# Sequence variants of a minibinder against a PemK/MazF family toxin

The target is a bacterial PemK/MazF family toxin of a type II toxin-antitoxin system.

Target sequence: MSLALRAGQIVTADWRDALPKEPNRLRPAIVVEDSELFDPAYPNVLLVPITEDAQLGIPDLSVPIAPTAENGCTKPCFALATHVTATSKARIRPTASAITGAQLEAIRARIAIALGLA

Starting binder sequence: SKVTAEQIRRAFDRVIEAAGDPDEAASKAETAWKAVAVSGGYSKEDAQELQKKADAGMDNYKKNGIFILDLPEN

The predicted pose of the binder on its target:
Amino acid sequence: MSLALRAGQIVTADWRDALPKEPNRLRPAIVVEDSELFDPAYPNVLLVPITEDAQLGIPDLSVPIAPTAENGCTKPCFALATHVTATSKARIRPTASAITGAQLEAIRARIAIALGLA
Amino acid sequence: SKVTAEQIRRAFDRVIEAAGDPDEAASKAETAWKAVAVSGGYSKEDAQELQKKADAGMDNYKKNGIFILDLPEN
Repeated sequence: MSLALRAGQIVTADWRDALPKEPNRLRPAIVVEDSELFDPAYPNVLLVPITEDAQLGIPDLSVPIAPTAENGCTKPCFALATHVTATSKARIRPTASAITGAQLEAIRARIAIALGLA
Repeated sequence: SKVTAEQIRRAFDRVIEAAGDPDEAASKAETAWKAVAVSGGYSKEDAQELQKKADAGMDNYKKNGIFILDLPEN
């Protein structure tokens, strides 16, 4: 069953190791690819994690996410563009929450910078 | 400005050099080509072409230990 996701949607992602004793944590993340850009049957999706801890990212390449009803955040958070990663759709639970288009554009610009594309 | 083939190859080389084994390299290579397509403003057709070339390069990497990304020069 393919999972329908859209750019800017917030999901929870299971990035736990397979090792049995490691702490397991579901983390919020932002879908940064458009659903039409890649084959919808492809098993992975490009995500950017969200964190409350600004020190986990590079300040100039992190995008602040202020809490809103639409994004579901309860505290100020940061999208860590330098931590962008392709993640299996099987590890993802979609939410009804989303970031703004302006925030998505800012994140994509930072991804480009982090890769040396801009 | 349009992203060049050399910029794309450098992004892939950095990601693959950091990988500890072929499975990690495959995962990181997928991150790289998706991120290039997403942040470079690629059309669906260009993104699918990049995907095909990256998949071919990864197949060669798994078989021969050499990742080759066959992009047209700009």

All structures and outcomes described here come from computational prediction, not from measurement.

1. The first trial tests K34->M in helix 2 of the binder, where the lysine forms a salt bridge with target E33 and lies against target F38, Y42 and L46. In this variant, the predicted interaction with the target is greatly weakened, and the starting design remains the incumbent. No reliable bound structure emerges. Methionine keeps a long nonpolar chain but has no charge, so the starting interface may have too little other support to spare the salt bridge.

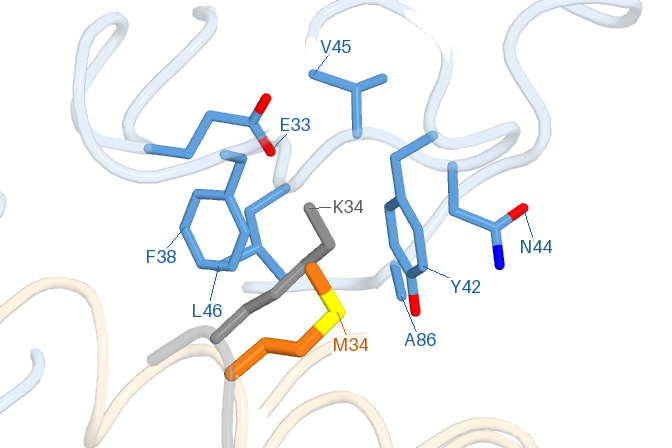
Binder edit K34->M, with the old side chain in gray, the new one in orange, and target residues including E33, F38, Y42 and L46 in blue. The close-ups each come from a single predicted structure, whose polar contacts are dashed; only those that persist from model to model count as bonds in the text.

2. This trial combines A11->L, K34->S and Y42->F. Binder A11 in helix 1 grazes target L115, binder Y42 in a loop grazes target L37, and binder K34 pairs with target E33. In silico, affinity declines steeply relative to the incumbent, and the binder cannot be placed with confidence. Serine has neither the charge nor the reach of lysine, a plausible cause, although the edits cannot be separated.

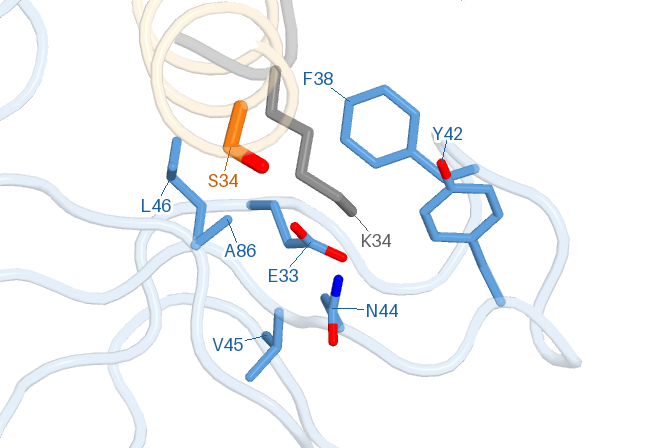
K34->S near target E33, F38, Y42 and L46, with the variant superimposed on the incumbent's pose.

3. The edit E30->S shortens a helix 2 glutamate that rests against target Y42, N44 and A86 and hydrogen-bonds to that asparagine. Predicted target engagement is greatly reduced, and the binding geometry becomes uncertain. Serine is polar, but probably too short to reproduce the glutamate's contacts.

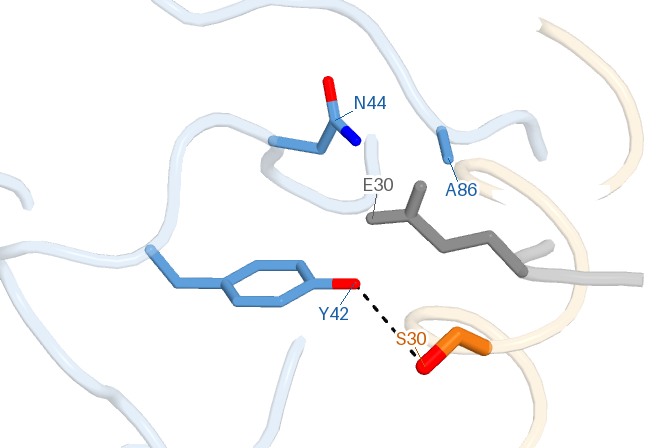
E30->S beside target Y42, N44 and A86.

4. The edit E30->H puts an imidazole ring in place of the same glutamate, the hydrogen-bond partner of target N44. The predicted binding outlook is negative relative to the incumbent. Without a dependable model of the complex, one can only infer that the ring, despite its ability to hydrogen-bond, substitutes poorly for a flexible acidic chain.

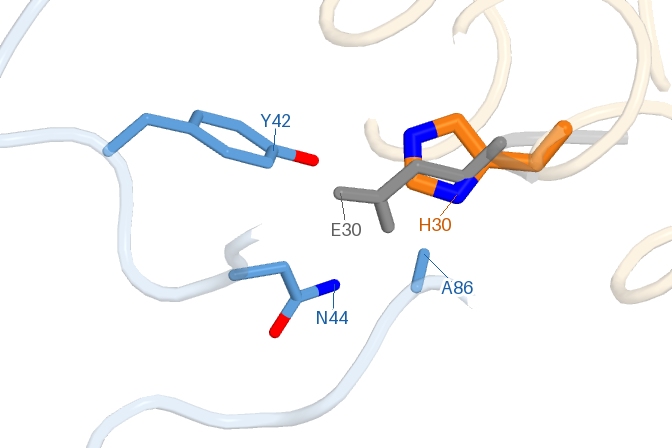
E30->H beside target Y42, N44 and A86.

5. The edits Q7->M, Q51->I and D55->V make three polar positions hydrophobic. Binder Q7 in helix 1 brushes target G116 and L117; in helix 3, binder Q51 rests on target Y42, while D55 has no consistent partner. In this variant, the modelled interaction is weakened, with no well-defined binding mode. These peripheral sites may prefer polar side chains, but no single edit can be blamed.

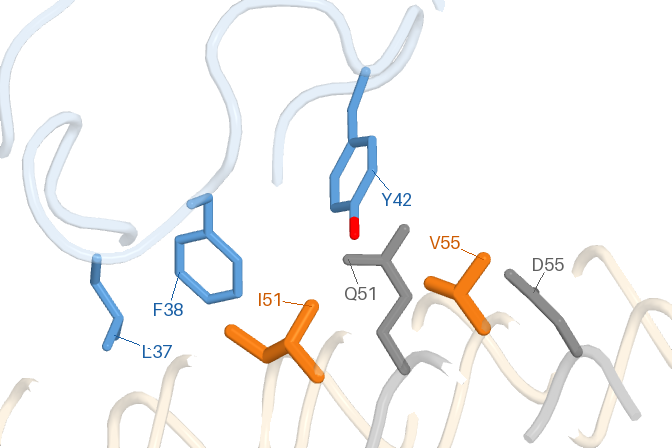
Q51->I and D55->V with target L37, F38 and Y42.

6. The edit A47->L enlarges a helix 3 alanine that sits against target loop residues L37 and F38. Computed affinity falls far below that of the incumbent, and no trustworthy complex is obtained. Although these neighbors are hydrophobic, the space beside them probably holds little more than a methyl group.

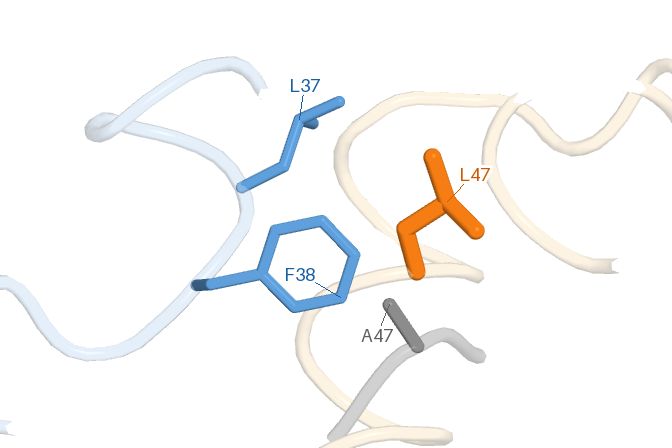
A47->L next to target L37 and F38.

7. The edit S39->V replaces a helix 2 serine that contacts A112 on a target helix. Predicted target engagement improves greatly, and the variant becomes the incumbent. The valine meets target R108 and I111 as well as A112, and neighboring binder V38 gains contact with target L37. A compact, branched hydrocarbon probably suits this site better than a hydroxyl does, since isoleucine, alanine and the stem of arginine all offer nonpolar surface.

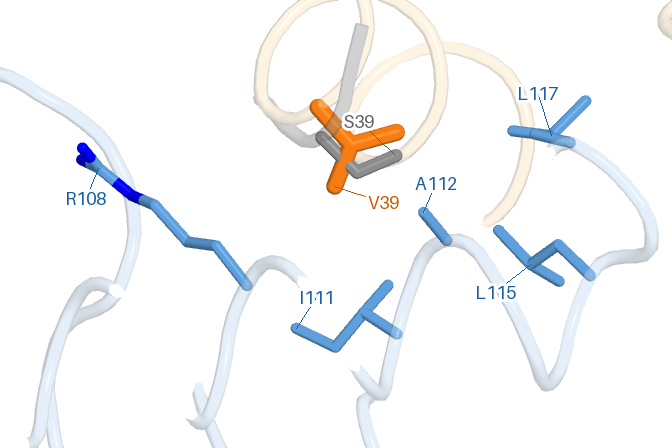
S39->V among target R108, I111, A112, L115 and L117.

8. This trial combines E24->I, T31->S and V38->K in helix 2. Binder E24 has no lasting target contact, whereas T31 lies on target V84 and T85 and hydrogen-bonds to the target A86 backbone. Binder V38 is surrounded by target E33, L37, F38, L46 and R108. The predicted binding outlook is strongly negative, and the docking is unresolved. Burying a lysine in that largely nonpolar site may be costly, as may losing the threonine methyl, but neither effect is isolated.

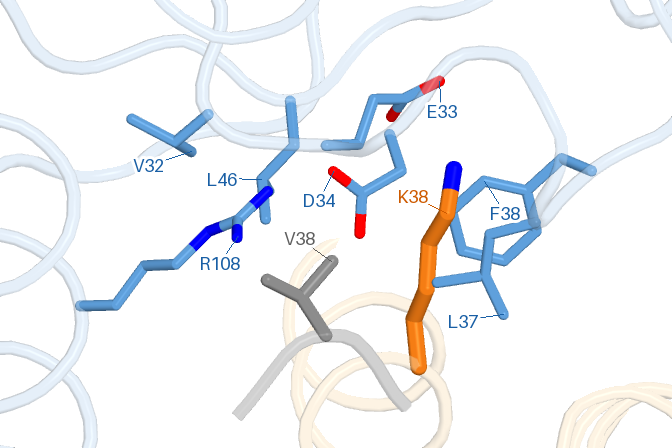
V38->K among target E33, L37, F38, L46 and R108, with the variant superimposed on the incumbent's pose.

9. The edits K34->Y, A35->Y and A37->T also fall in helix 2. Binder K34 pairs with target E33, contacts target F38, Y42, N44 and L46, and hydrogen-bonds to the asparagine's backbone. Binder A35 skims target L46, I111 and L115, and A37 touches target F38. In this variant, the predicted interaction is greatly weakened, leaving no credible bound arrangement. The combined bulk may hold the helix away from the target.

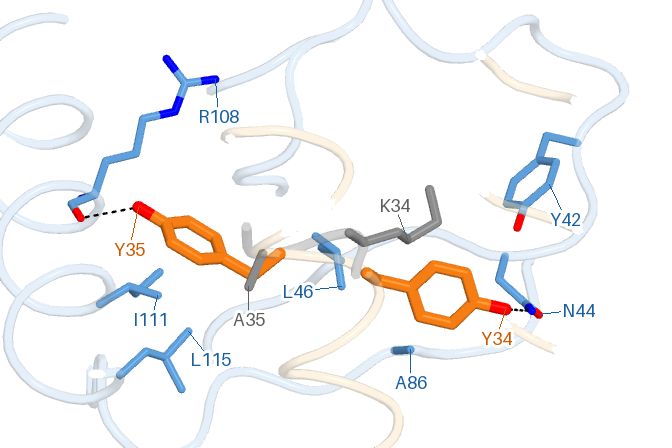
K34->Y and A35->Y with target residues including Y42, L46, I111 and L115.

10. The edit K44->E reverses the charge of a helix 3 lysine that lies along target L37. In silico, affinity declines relative to the incumbent. The glutamate only grazes that leucine, and binder V38 loses contact with target L37 and L46. The shorter chain offers less nonpolar surface, and its charge may be repelled by nearby target E36 and D39.

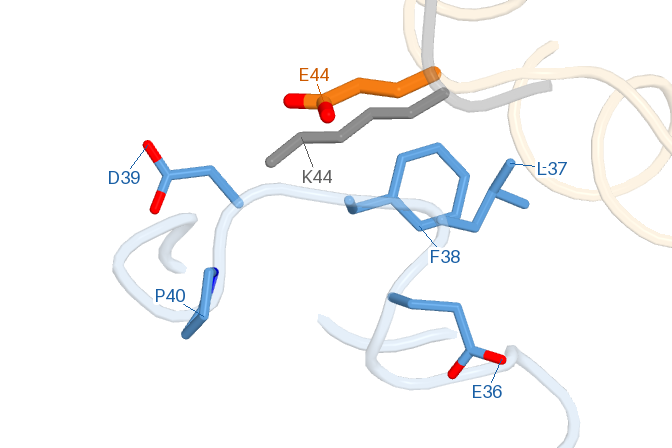
K44->E beside target E36, L37, F38, D39 and P40.

11. The edit R14->W replaces a helix 1 arginine that, in the incumbent, makes only glancing contact with target L115. Modelled target engagement improves, and the edit is carried forward alongside S39->V. The tryptophan settles against that leucine, suggesting that the broad indole ring covers a hydrophobic surface the arginine used poorly.

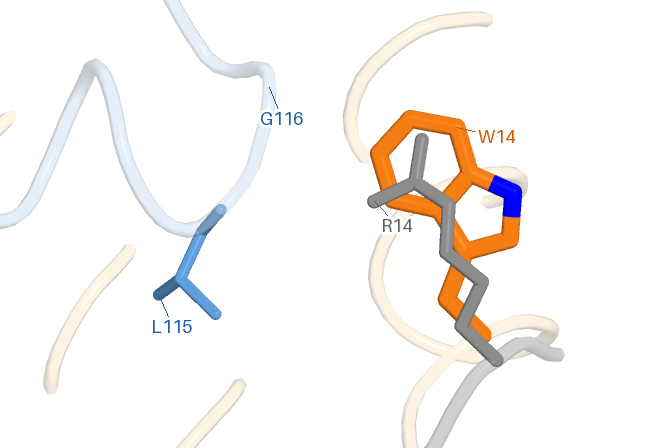
R14->W near target L115 and G116.

12. This trial combines the reversion W14->R with K34->M and D46->E. Binder W14 rests on target L115, and D46 in helix 3 has no persistent partner. Binder K34 pairs with target E33, touches target Y42 and L46, and hydrogen-bonds to the target N44 backbone. The predicted binding outlook is positive, and this variant becomes the incumbent. Binder R14 now hydrogen-bonds to the target L115 backbone, M34 nestles among target F38, Y42, V45 and L46, and binder E46 still lacks a stable contact. Methionine plausibly suits this hydrophobic patch, although its contribution is not isolated. The contrast with trial 1 suggests that context matters: anchoring by binder V39 may make the salt bridge dispensable.

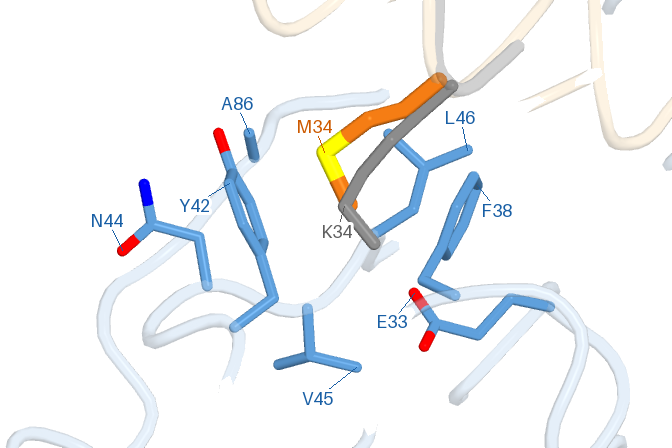
K34->M with target residues including E33, F38, Y42, V45 and L46.

13. The edit V39->F places an aromatic ring where valine contacts target R108, I111 and A112. In this variant, the computed interaction is greatly weakened. Phenylalanine keeps the first two partners but loses target A112. Binder Q7, E30 and A37 lose their packing against target L117, Y42 and F38, respectively, while binder M34 gains contact with target N44 and binder Q51 hydrogen-bonds to target Y42. Such scattered changes suggest that an oversized ring shifts the whole binder.

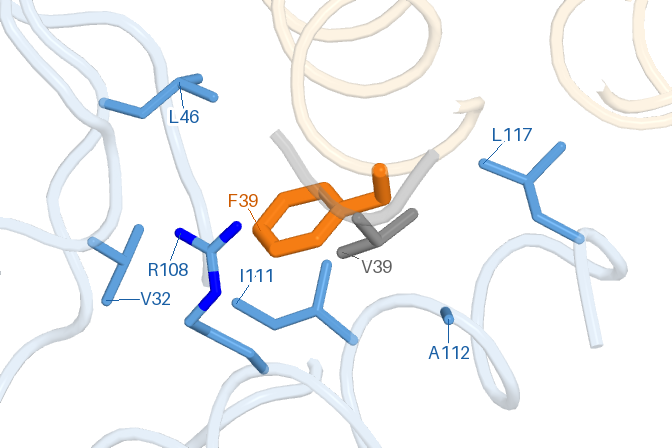
V39->F with target residues including R108, I111 and A112.

14. The edit M34->R restores a positive charge where methionine lies among target F38, Y42, V45 and L46. Predicted affinity drops far below that of the incumbent. Arginine forms a salt bridge with target E33, hydrogen-bonds to the target N44 backbone, and touches target F38, N44 and L46. However, it gives up target Y42 and V45, binder V38 loses target F38 and L46, and binder E30 loses its hydrogen bond to target Y42. The new polar contacts apparently cannot repay the disturbed packing.

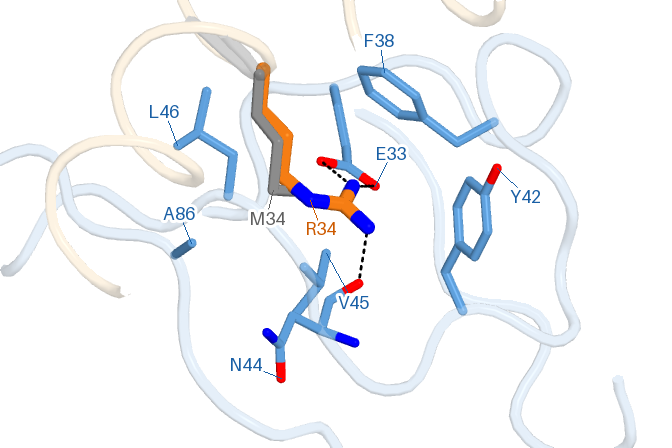
M34->R with target residues including E33, F38, Y42, N44 and L46.

15. This trial combines M34->W, A35->G and K44->R. Binder M34 occupies the patch around target F38 and L46, A35 lightly touches target L46, I111 and L115, and binder K44 rests on target L37. Predicted target engagement is sharply reduced, and the binder's position is uncertain. Tryptophan may crowd the patch and glycine may destabilize helix 2, but each edit's share is unknown.

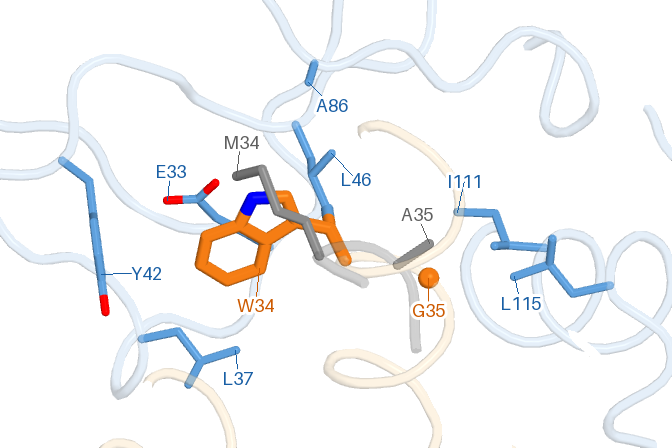
M34->W and A35->G with target residues including Y42, L46, I111 and L115.

16. The edit V39->A trims the valine facing target R108, I111 and A112 to a methyl group. The computed binding outlook is strongly negative, with no reliable structure to inspect. Alanine favors helices, yet like the original serine it is probably too small to fill this site.

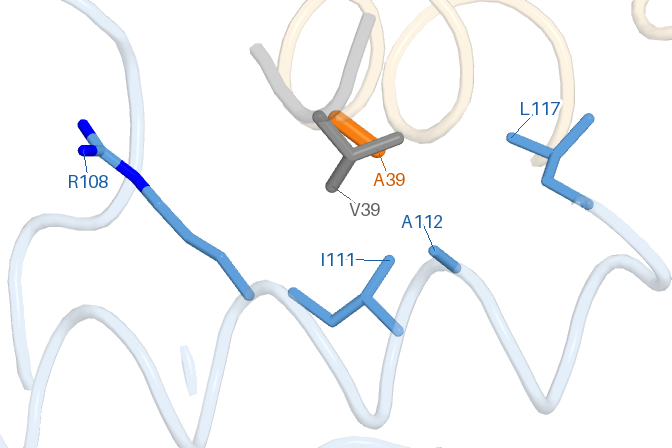
V39->A near target R108, I111, A112 and L117.

17. This trial combines E30->P, T31->S and Y42->S. Binder E30 hydrogen-bonds to target Y42 and N44, T31 engages target V84, T85 and A86, and the binder's own Y42 brushes target L37. In this variant, the predicted interaction is greatly weakened, and no convincing complex results. Proline removes the side-chain hydrogen bonds and may distort helix 2, although either serine could also contribute.

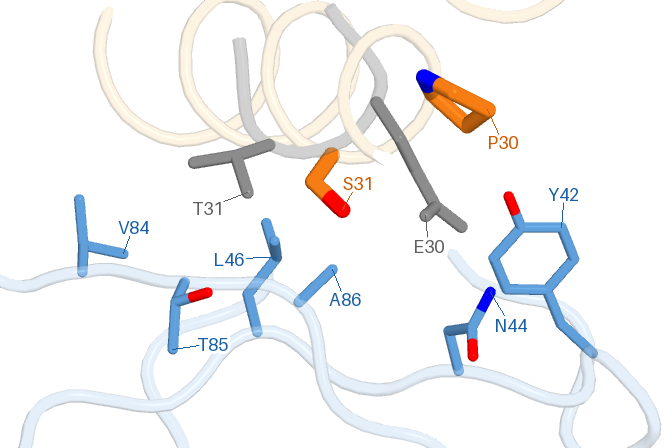
E30->P and T31->S with target Y42, N44, L46, V84, T85 and A86.

18. The edit E30->Y replaces the glutamate that hydrogen-bonds to target Y42 and N44 and rests against both and target A86. In silico, affinity declines steeply relative to the incumbent. Tyrosine retains the hydrogen bonds but packs only against target A86, and binder W33 loses target F38 and Y42. Binder Q51 gains those two partners, while binder Q7 trades packing against target L117 for a hydrogen bond to its backbone. Hydrogen bonding alone thus seems insufficient when a larger side chain disrupts the neighboring aromatic contacts.

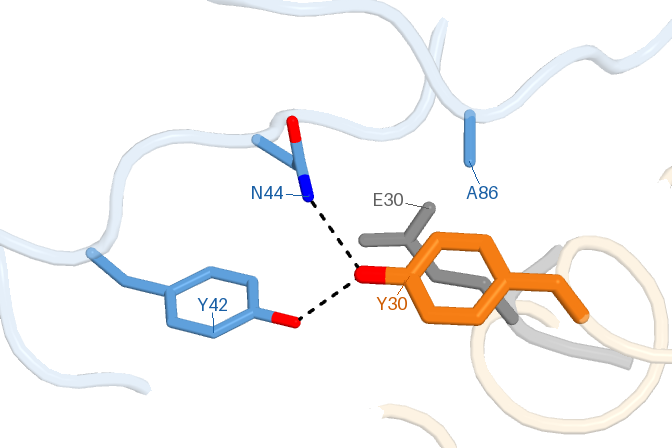
E30->Y beside target Y42, N44 and A86.

19. The edit V39->L adds one carbon to the side chain that meets target R108, I111 and A112. Modelled target engagement is greatly reduced, and the binding mode is poorly defined. Leucine is also hydrophobic but extends farther and branches differently, which suggests that this site selects for shape as well as chemistry.

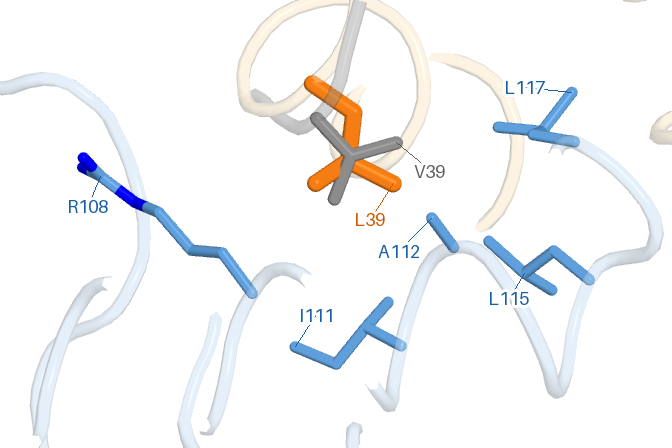
V39->L among target R108, I111, A112, L115 and L117.

The best design overall is the variant from trial 12. It differs from the start by K34->M, S39->V and D46->E, and is predicted to bind far better, through a confidently modelled interface.

Final binder sequence: SKVTAEQIRRAFDRVIEAAGDPDEAASKAETAWMAVAVVGGYSKEEAQELQKKADAGMDNYKKNGIFILDLPEN

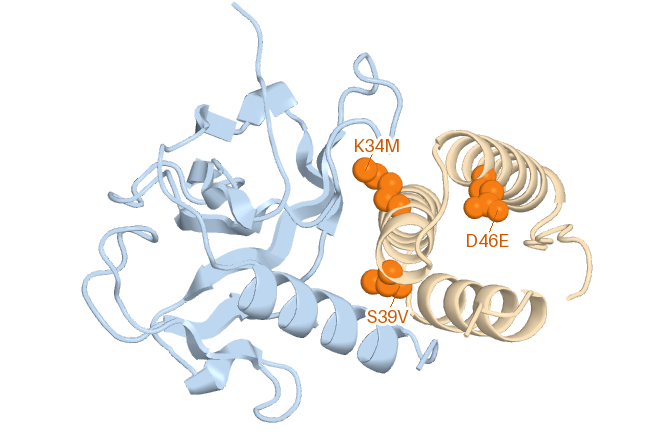
The whole final complex, with the target in pale blue, the binder in pale orange, and side chains that differ from the start as orange spheres.

The predictions favor a binder whose helix 2 carries the interface through closely fitted side chains. The clearest preference is for valine at binder position 39, against target R108, I111 and A112; serine, alanine, leucine and phenylalanine all fare much worse. With that valine present, the favored design has methionine at position 34, joining binder W33, A37 and V38 on the hydrophobic surface around target F38, Y42 and L46. Position 30 favors glutamate, hydrogen-bonded to target Y42 and N44. Binder T31 bonds to the target A86 backbone, although it is never varied alone.

On the flanking helices, the predictions favor a small alanine at binder position 47 and lysine over glutamate at position 44, both beside target L37. Binder position 14 can engage target L115 through either tryptophan packing or an arginine hydrogen bond. They disfavor extra bulk at the tight sites, negative charge beside the target's acidic loop, and gaining a salt bridge at the expense of nonpolar packing.